Researcher: The target is a UPF0033 domain-containing protein from a Thermoproteota archaeon: MVDKKRKVRKIDLRGKGFPSTIIILAKEAKSLNPKSTLLVLTDDKETVEQAREWGERVAWVTVTSNRKEDHWIIQVMRL

The starting binder is a nanobody: QVQLQESGGGLVQPGGSLRLSCAASGSDLSTYFNGWYRQVPGKERELVATITTGGTTSFADSARGRFTISRGNAKNTVYLQMNNLKPEDTAVYYCWSFDLVTGPRDTWGQGTQVTVSS

Computed backbone of the complex, before any changes:
Amino acid sequence: MVDKKRKVRKIDLRGKGFPSTIIILAKEAKSLNPKSTLLVLTDDKETVEQAREWGERVAWVTVTSNRKEDHWIIQVMRL
Amino acid sequence: QVQLQESGGGLVQPGGSLRLSCAASGSDLSTYFNGWYRQVPGKERELVATITTGGTTSFADSARGRFTISRGNAKNTVYLQMNNLKPEDTAVYYCWSFDLVTGPRDTWGQGTQVTVSS
């Protein structure tokens, strides 16, 4: 049976640039249940910087990011 | 709550310049992403330029190097300066505001026609 656990949703935005990336990310994050996480793959450094700034200004998420060799992973947790 | 009013569209010759303005009322733009989209009949709206709350700008490939976007905080207005205009720039240009703080939610102006023709 399906366990009622927090969900992780993943979207791949590599190949897309700012600001489309932030718009998609914010709208996807709004659709999450509380305590769920959105993982976003991006190859656009501006997207990473703007996601961090967005997370600092918005009370209903926390945002962190990790660099990989050829892309970033942005983690957005819906509070 | 924010309301957007575009102006500055019109007819211009190829190679010419045009400045679009977007006056905002109802809310201070300082907490919003702002920008310009354009639409050619029969096609989807496409992004032209954006400016973040912190003043960082971004441009579509078709606009990069020819257009600039700025914000007049004292006038609560966003500007699009368009230089070296080409016939393919002909479209209805829409002012756009995106509420990142309480949203996410888009607000659009009514549009202003830009026509580039000899």

Where do they meet?

Modeller: On a mostly helical face of the target. Its Phe18, Pro19, Ile22, Ile23, Ala26 and Trp54 form a hydrophobic patch, bordered by Lys27, Lys30, Gln50 and other polar residues. The binder's CDR3 covers much of this patch, while CDR1, CDR2 and framework residue Leu47 gather around the target's Phe18 and Pro19. Numbering is sequential along each chain, not by an antibody scheme.

All structures and binding effects here are computed, not measured. Each step is compared with the reference, the best design up to that point.

Researcher: How does T56S, in CDR2, alter the way the binder recognises the target?

Modeller: Predicted recognition is essentially unchanged, so the starting design remains the reference. The binder's Thr56 only grazes the target's Glu46 and Gln50, and serine still brushes Glu46. Serine keeps the hydroxyl and drops a methyl group, which appears to contribute little in this pose.

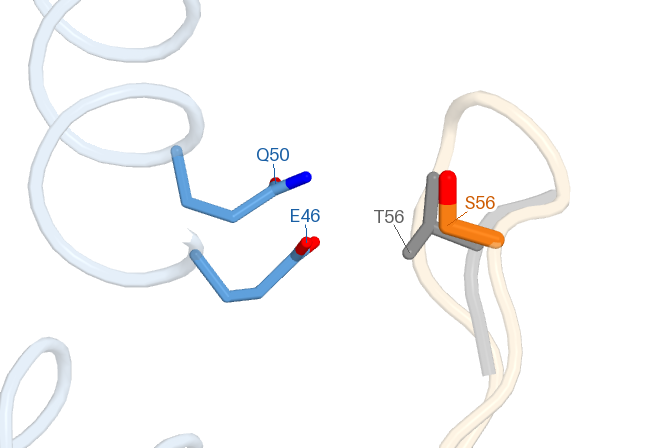
T56S beside the target's Glu46 and Gln50, with the old side chain gray, the new one orange and target residues blue. These views use one predicted model apiece and draw its polar contacts as dashes; the text counts only contacts that most of the models share.

Researcher: Does D106E, in CDR3, make this a weaker binder?

Modeller: No, it is predicted to be stronger, and it becomes the reference. Asp106 forms a salt bridge with the target's Lys27, whereas glutamate, one methylene longer, rests against the target's Ile23. The binder's Phe98 also leaves Lys27, and its Trp96 gains contact with the target's Pro19. Better coverage of the hydrophobic patch may outweigh an exposed salt bridge, which water weakens.

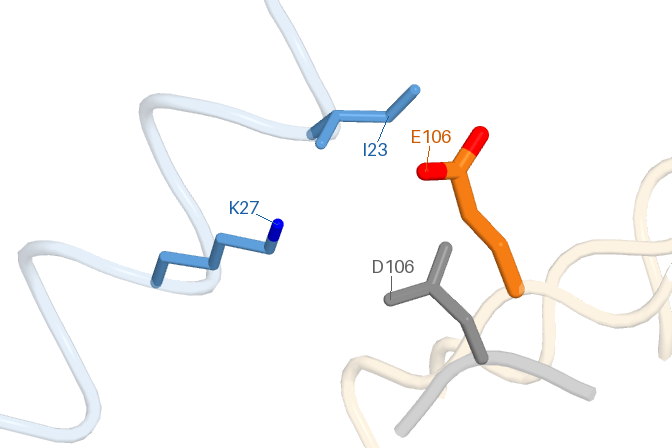
D106E with the target's Ile23 and Lys27.

Researcher: Suppose I claim that V101I, also in CDR3, binds better than the reference. Do you agree?

Modeller: I agree, it is predicted to bind better, and it is carried forward with D106E. Val101 touches the target's Val58. Isoleucine keeps that contact and reaches Arg57 too. Arginine has a hydrocarbon stem beneath its charged tip, so the extra carbon plausibly buries more nonpolar surface.

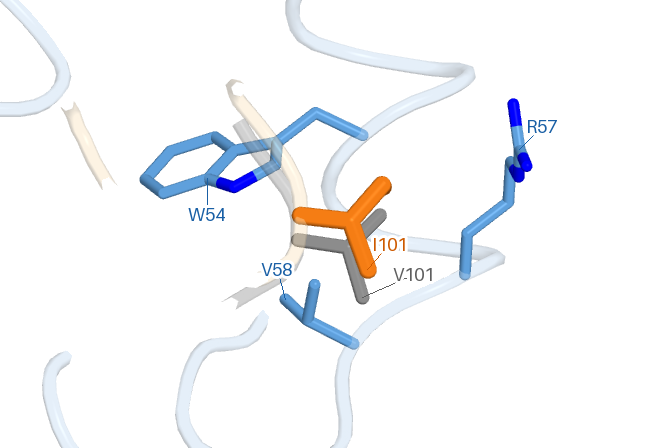
V101I with the target's Trp54, Arg57 and Val58.

Researcher: What does F33P+L100I, in CDR1 and CDR3, do to recognition?

Modeller: Predicted recognition improves greatly, and both substitutions join the reference. The binder's Phe33 lies against the target's Phe18, Ile22 and Gln50; the smaller proline gives up Ile22 but keeps the others. Ile100 retains leucine's contacts with the target's Ile22 and Trp54, including the backbone hydrogen bond to Trp54, and adds Ala26.

CDR2 adjusts as well. Its Thr50 meets the target's Phe18, Thr52 moves from Gln50 to Glu46, and the Thr53 backbone hydrogen-bonds to Gln50. A compact, rigid proline might let that loop settle, but this step alone cannot separate the two substitutions.

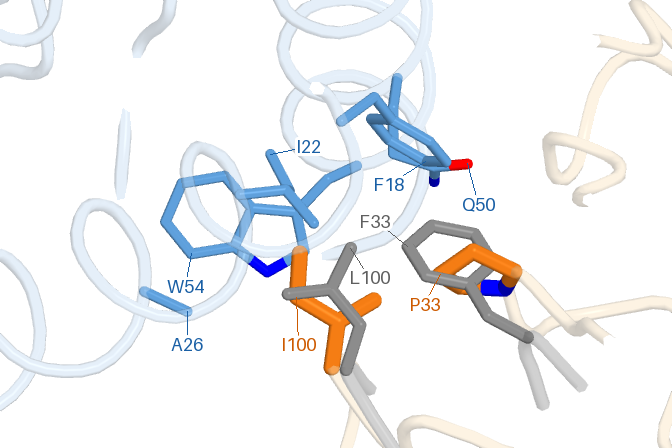
F33P+L100I with the target's Phe18, Ile22, Ala26, Gln50 and Trp54.

Researcher: Is the binder weaker with E106L?

Modeller: Yes, it is predicted to be far weaker, so Glu106 stays. Glutamate lies against the target's Ile23, which might seem to invite leucine, yet the variant cannot be placed reliably on the target. An acid may suit the nearby Lys27 or help shape CDR3, but there are no dependable new contacts to settle the question.

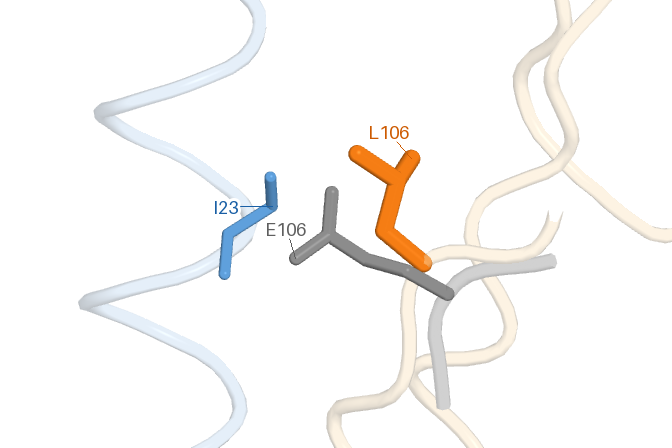
E106L laid onto the earlier design's pose, with the target's Ile23.

Researcher: My claim is that I100L, which restores the original leucine, beats the reference. Agree or disagree?

Modeller: I disagree; it is predicted to be about equal, and Ile100 stays. Leucine keeps the contacts with the target's Ile22 and Trp54 and the backbone hydrogen bond, while trading Ala26 for Gln50. The binder's Ile101 loses the target's Val58. Either isomer seems to fill this spot. Since Pro33 is still present, the result points to F33P as the main source of the earlier paired gain.

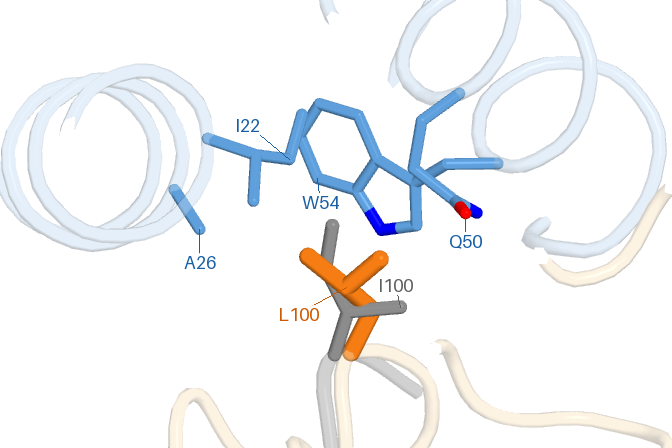
I100L with the target's Ile22, Ala26, Gln50 and Trp54.

Researcher: How does recognition change with S58Y in CDR2?

Modeller: It worsens sharply in the prediction, and Ser58 is retained. Serine skims the target's Glu46, while tyrosine only skims Phe18. The target's Gln50 loses its contact with Pro33 and its hydrogen bond to the Thr53 backbone, and the binder's Thr56 loses a hydrogen bond to the target's Glu49. New contacts, including a salt bridge from Glu106 to the target's Lys27, do not compensate. The bulky ring probably shifts the binder without finding a good seat itself.

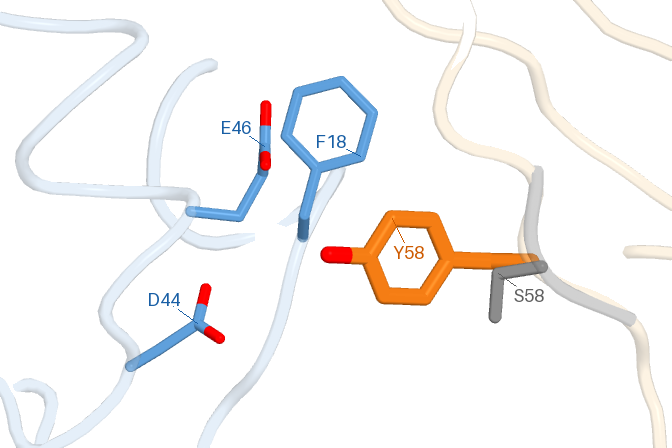
S58Y with the target's Phe18, Asp44 and Glu46, the old binder laid onto the new pose.

Researcher: Does W96I, at the base of CDR3, weaken binding?

Modeller: Yes, by a large predicted margin, so the reference holds. Trp96 spans the target's Pro19 and Ile23, but isoleucine makes no lasting contact with the target. The binder's Phe98 picks up Pro19, while Leu47 loses it and the bond from Thr56 to the target's Glu49 disappears. Isoleucine is hydrophobic but probably too short to replace the broad indole ring.

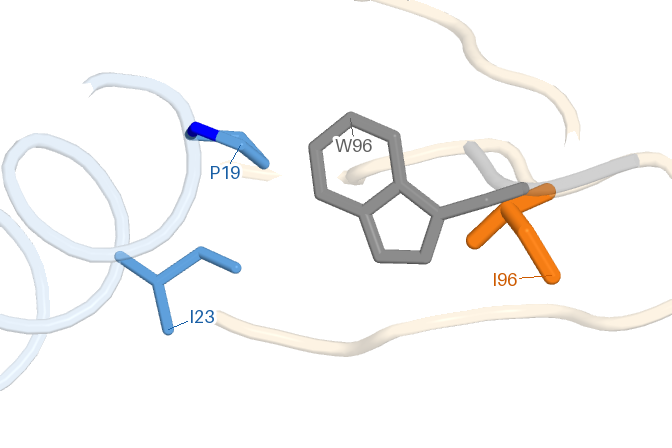
W96I with the target's Pro19 and Ile23.

Researcher: Say I claim that F98M, in CDR3, is a better binder than the reference. Would you agree?

Modeller: No, it is predicted to bind far worse, and Phe98 stays. Phenylalanine covers the target's Ile22, Ile23 and Ala26, whereas methionine holds only Ile23. The binder's Leu47 and Thr50 also lose the target's Pro19, and Trp96 loses Ile23. A flat, rigid ring appears to support the surrounding packing in a way that a flexible chain cannot.

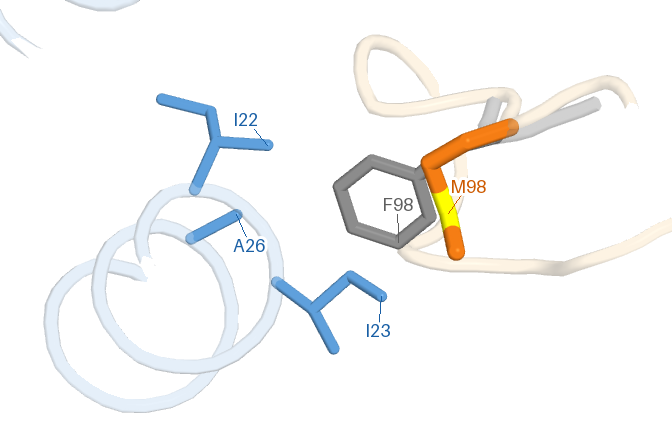
F98M with the target's Ile22, Ile23 and Ala26.

Researcher: How does G54L, in CDR2, affect recognition?

Modeller: Predicted recognition is about the same, so the reference keeps glycine. Gly54 hardly reaches the target's Glu53. Leucine lies against both Glu49 and Glu53, and the binder's Thr53 adds packing with the target's Gln50. There is apparently room, but a greasy side chain may earn little against charged, exposed neighbours.

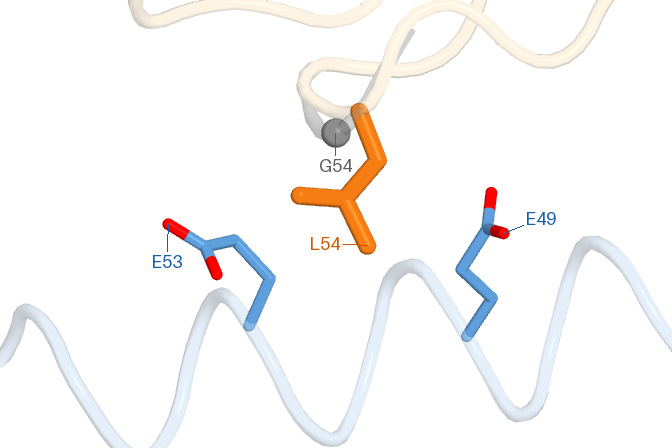
G54L with the target's Glu49 and Glu53.

Researcher: Does S58N make it a weaker binder?

Modeller: No, predicted binding is effectively unchanged, and Ser58 stays. Asparagine makes fuller contact with the target's Glu46 than serine does, without the rearrangement seen with tyrosine. This position seems to accept a modest polar side chain while gaining little from it.

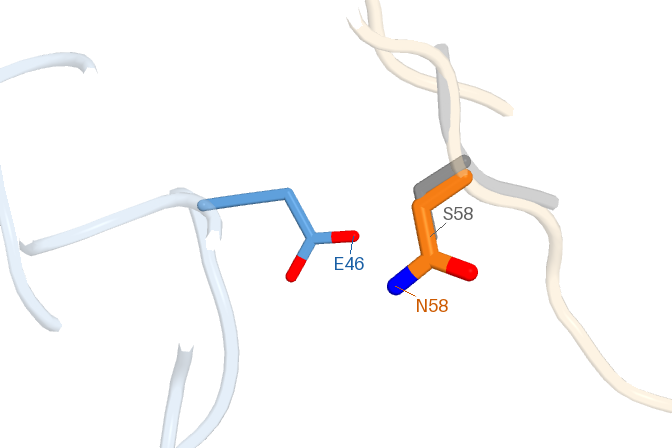
S58N with the target's Glu46.

Researcher: Here is a claim: P104I, in CDR3, improves on the reference. Agree or disagree?

Modeller: I disagree; the two are predicted to be about equal, and Pro104 remains. Proline and isoleucine both rest against the target's Ala26, Lys27 and Lys30. Either can presumably cover the alanine and the lysine stems, so the proline ring does not look essential.

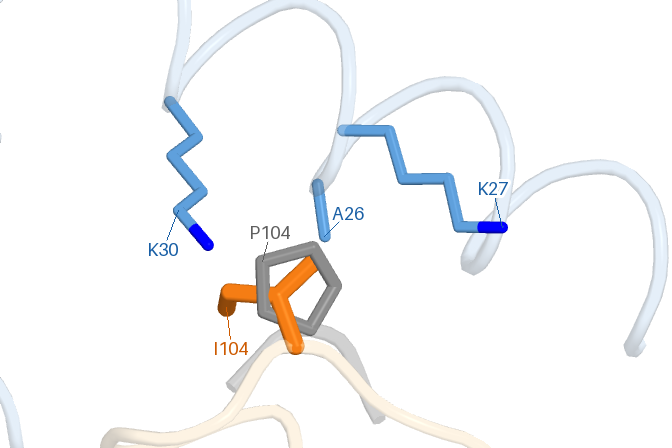
P104I with the target's Ala26, Lys27 and Lys30.

Researcher: What happens to recognition with G54H?

Modeller: It is predicted to worsen, so Gly54 stays. Where glycine merely brushes the target's Glu53, histidine presses against it and forms a hydrogen bond, and the binder's Thr53 bonds to it too. However, Pro33 and the Thr53 backbone lose the target's Gln50, and Thr56 loses its bond to Glu49. Leucine is tolerated here, so size alone is an unlikely cause. Engaging Glu53 this way may draw CDR2 out of a better arrangement.

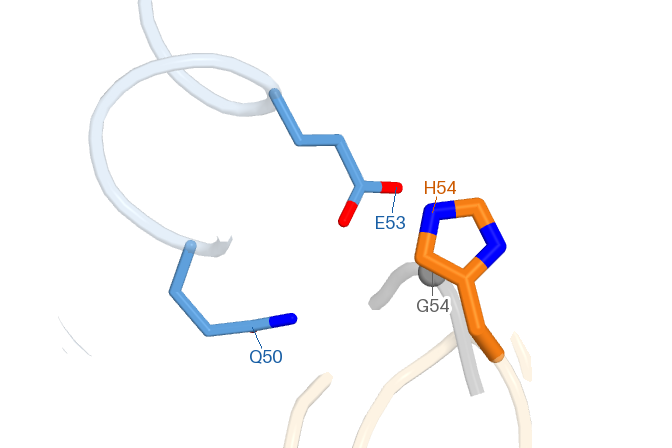
G54H with the target's Gln50 and Glu53.

Researcher: Is binding weaker with T53D, in CDR2?

Modeller: Yes, far weaker in the prediction, and the reference is unchanged. Thr53 hydrogen-bonds to the target's Gln50 through both backbone and side chain. Aspartate still bonds to Gln50 and gains a salt bridge with the target's Arg57, but it loses the backbone bond and sits close to the negatively charged Glu53. The binder's Pro33, Thr56 and Phe98 also lose contacts. Repulsion and the disturbed fit likely outweigh the salt bridge.

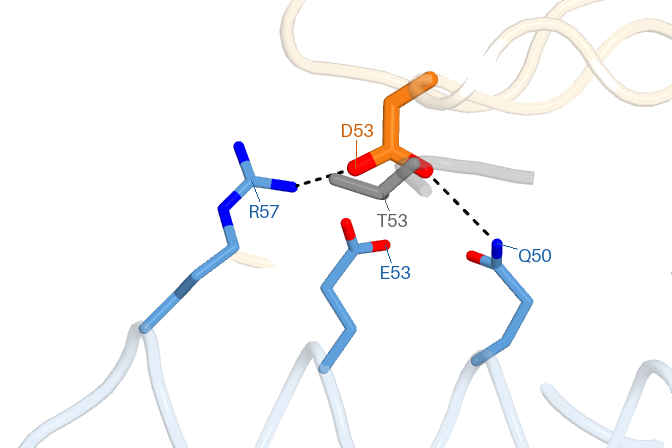
T53D with the target's Gln50, Glu53 and Arg57.

Researcher: If I claim that W96M binds better than the reference, do you agree?

Modeller: I disagree; it is predicted to bind far worse, and tryptophan stays. Trp96 bridges the target's Pro19 and Ile23, whereas the methionine variant gives no trustworthy model of the complex. Methionine reaches farther than isoleucine, but it too lacks a broad, rigid surface, which may be what matters.

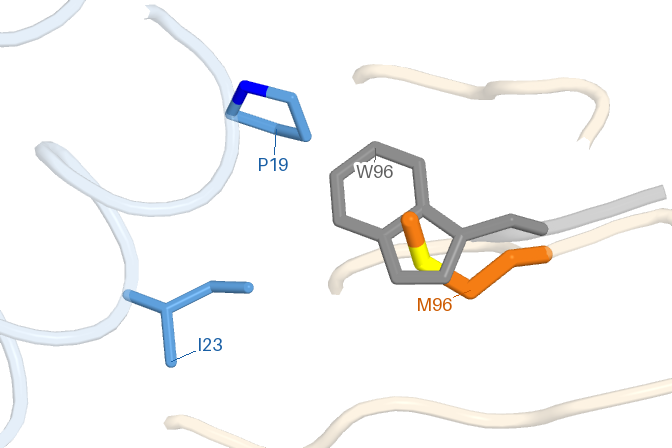
W96M with the target's Pro19 and Ile23.

Researcher: How does W96F alter recognition?

Modeller: Predicted recognition deteriorates greatly, so Trp96 is kept. Again the binder's position is too uncertain to say what replaces the contacts with the target's Pro19 and Ile23. Aromatic character alone seems insufficient. All the tested replacements are smaller than tryptophan, which suggests that the full indole is needed, either to cover the target or to brace the binder's own loop.

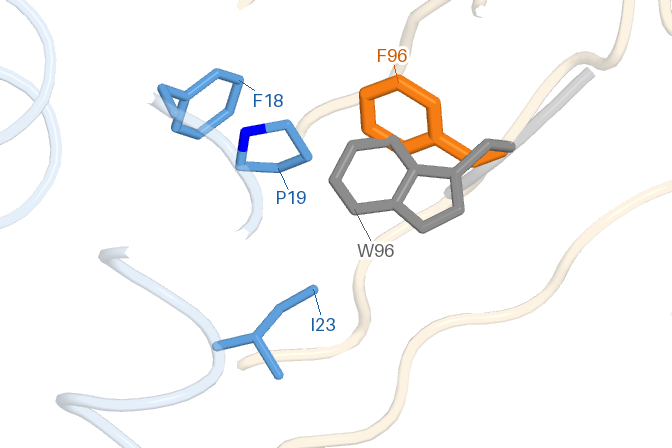
W96F with the target's Phe18, Pro19 and Ile23.

Researcher: Does T52D, in CDR2, make the binder weaker?

Modeller: Yes, it is predicted to be weaker, and Thr52 stays. Threonine contacts the target's Phe18 and Glu46 and hydrogen-bonds to Glu49. Aspartate keeps Phe18 and Glu46 and adds Gln50, but it loses the hydrogen bond and brings its negative charge near Glu46. Pro33 and the Thr53 backbone also let go of Gln50. This acidic stretch of the target probably prefers a neutral hydrogen-bond donor.

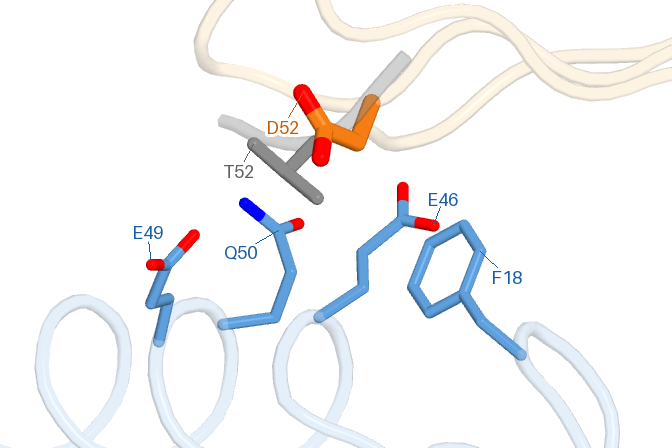
T52D with the target's Phe18, Glu46, Glu49 and Gln50.

Researcher: I claim that I101Y is a better binder than the reference. Agree or disagree?

Modeller: I disagree; it is predicted to bind worse, so Ile101 stays. Tyrosine keeps isoleucine's contacts with the target's Arg57 and Val58, adds Trp54 and hydrogen-bonds to Arg57. Those contacts do not explain the decline. Among valine, isoleucine and tyrosine, the middle size fares best.

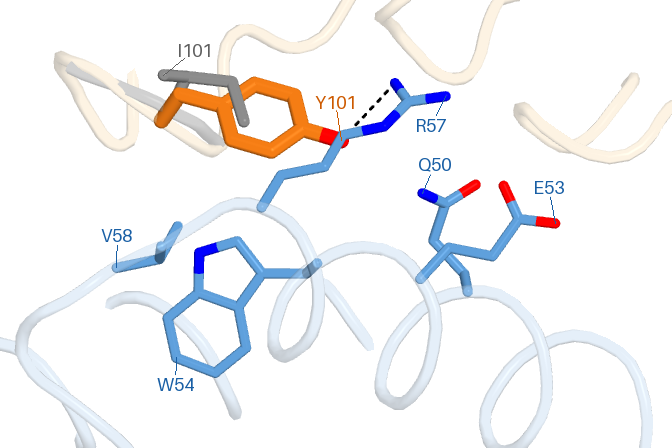
I101Y with the target's Gln50, Glu53, Trp54, Arg57 and Val58.

Researcher: Which design is best overall?

Modeller: The one carrying F33P+L100I+V101I+D106E. It has a confidently modelled interface and is predicted to bind far better than the starting design.

Its sequence is: QVQLQESGGGLVQPGGSLRLSCAASGSDLSTYPNGWYRQVPGKERELVATITTGGTTSFADSARGRFTISRGNAKNTVYLQMNNLKPEDTAVYYCWSFDIITGPRETWGQGTQVTVSS

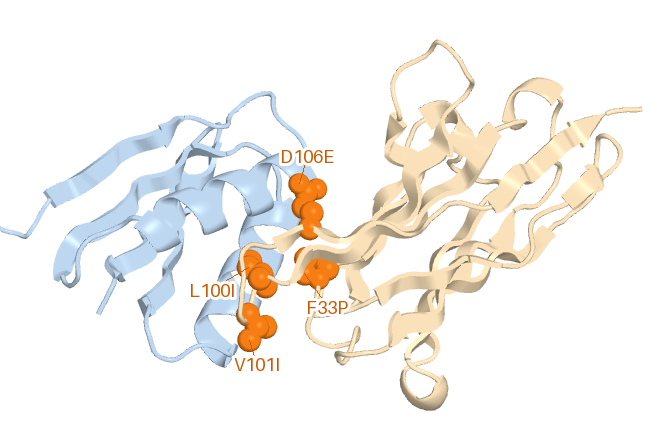
The whole final complex, with the target pale blue, the binder pale orange and the side chains that differ from the start as orange spheres.

Researcher: What does this target want from a binder?

Modeller: The predictions favor broad aromatic cover of its hydrophobic patch: Trp96 over the target's Pro19 and Ile23, and Phe98 over Ile22, Ile23 and Ala26. They favor branched aliphatic side chains alongside, with isoleucine or leucine at binder position 100 against the target's Trp54, and isoleucine at 101 against Arg57 and Val58. Compact proline suits position 33 beside the target's Phe18, and glutamate suits 106 beside Ile23.

In CDR2, they favor neutral hydrogen bonding, from Thr52 and Thr56 to the target's Glu49 and from Thr53 to Gln50. The changes to avoid are shrinking Trp96, replacing the Phe98 ring with a flexible chain, and putting acids at 52 or 53 near the target's glutamates. The predictions also disfavor leucine at 106, histidine at 54 and tyrosine at 58 or 101. An added hydrogen bond or salt bridge tends not to pay when it disturbs the existing fit.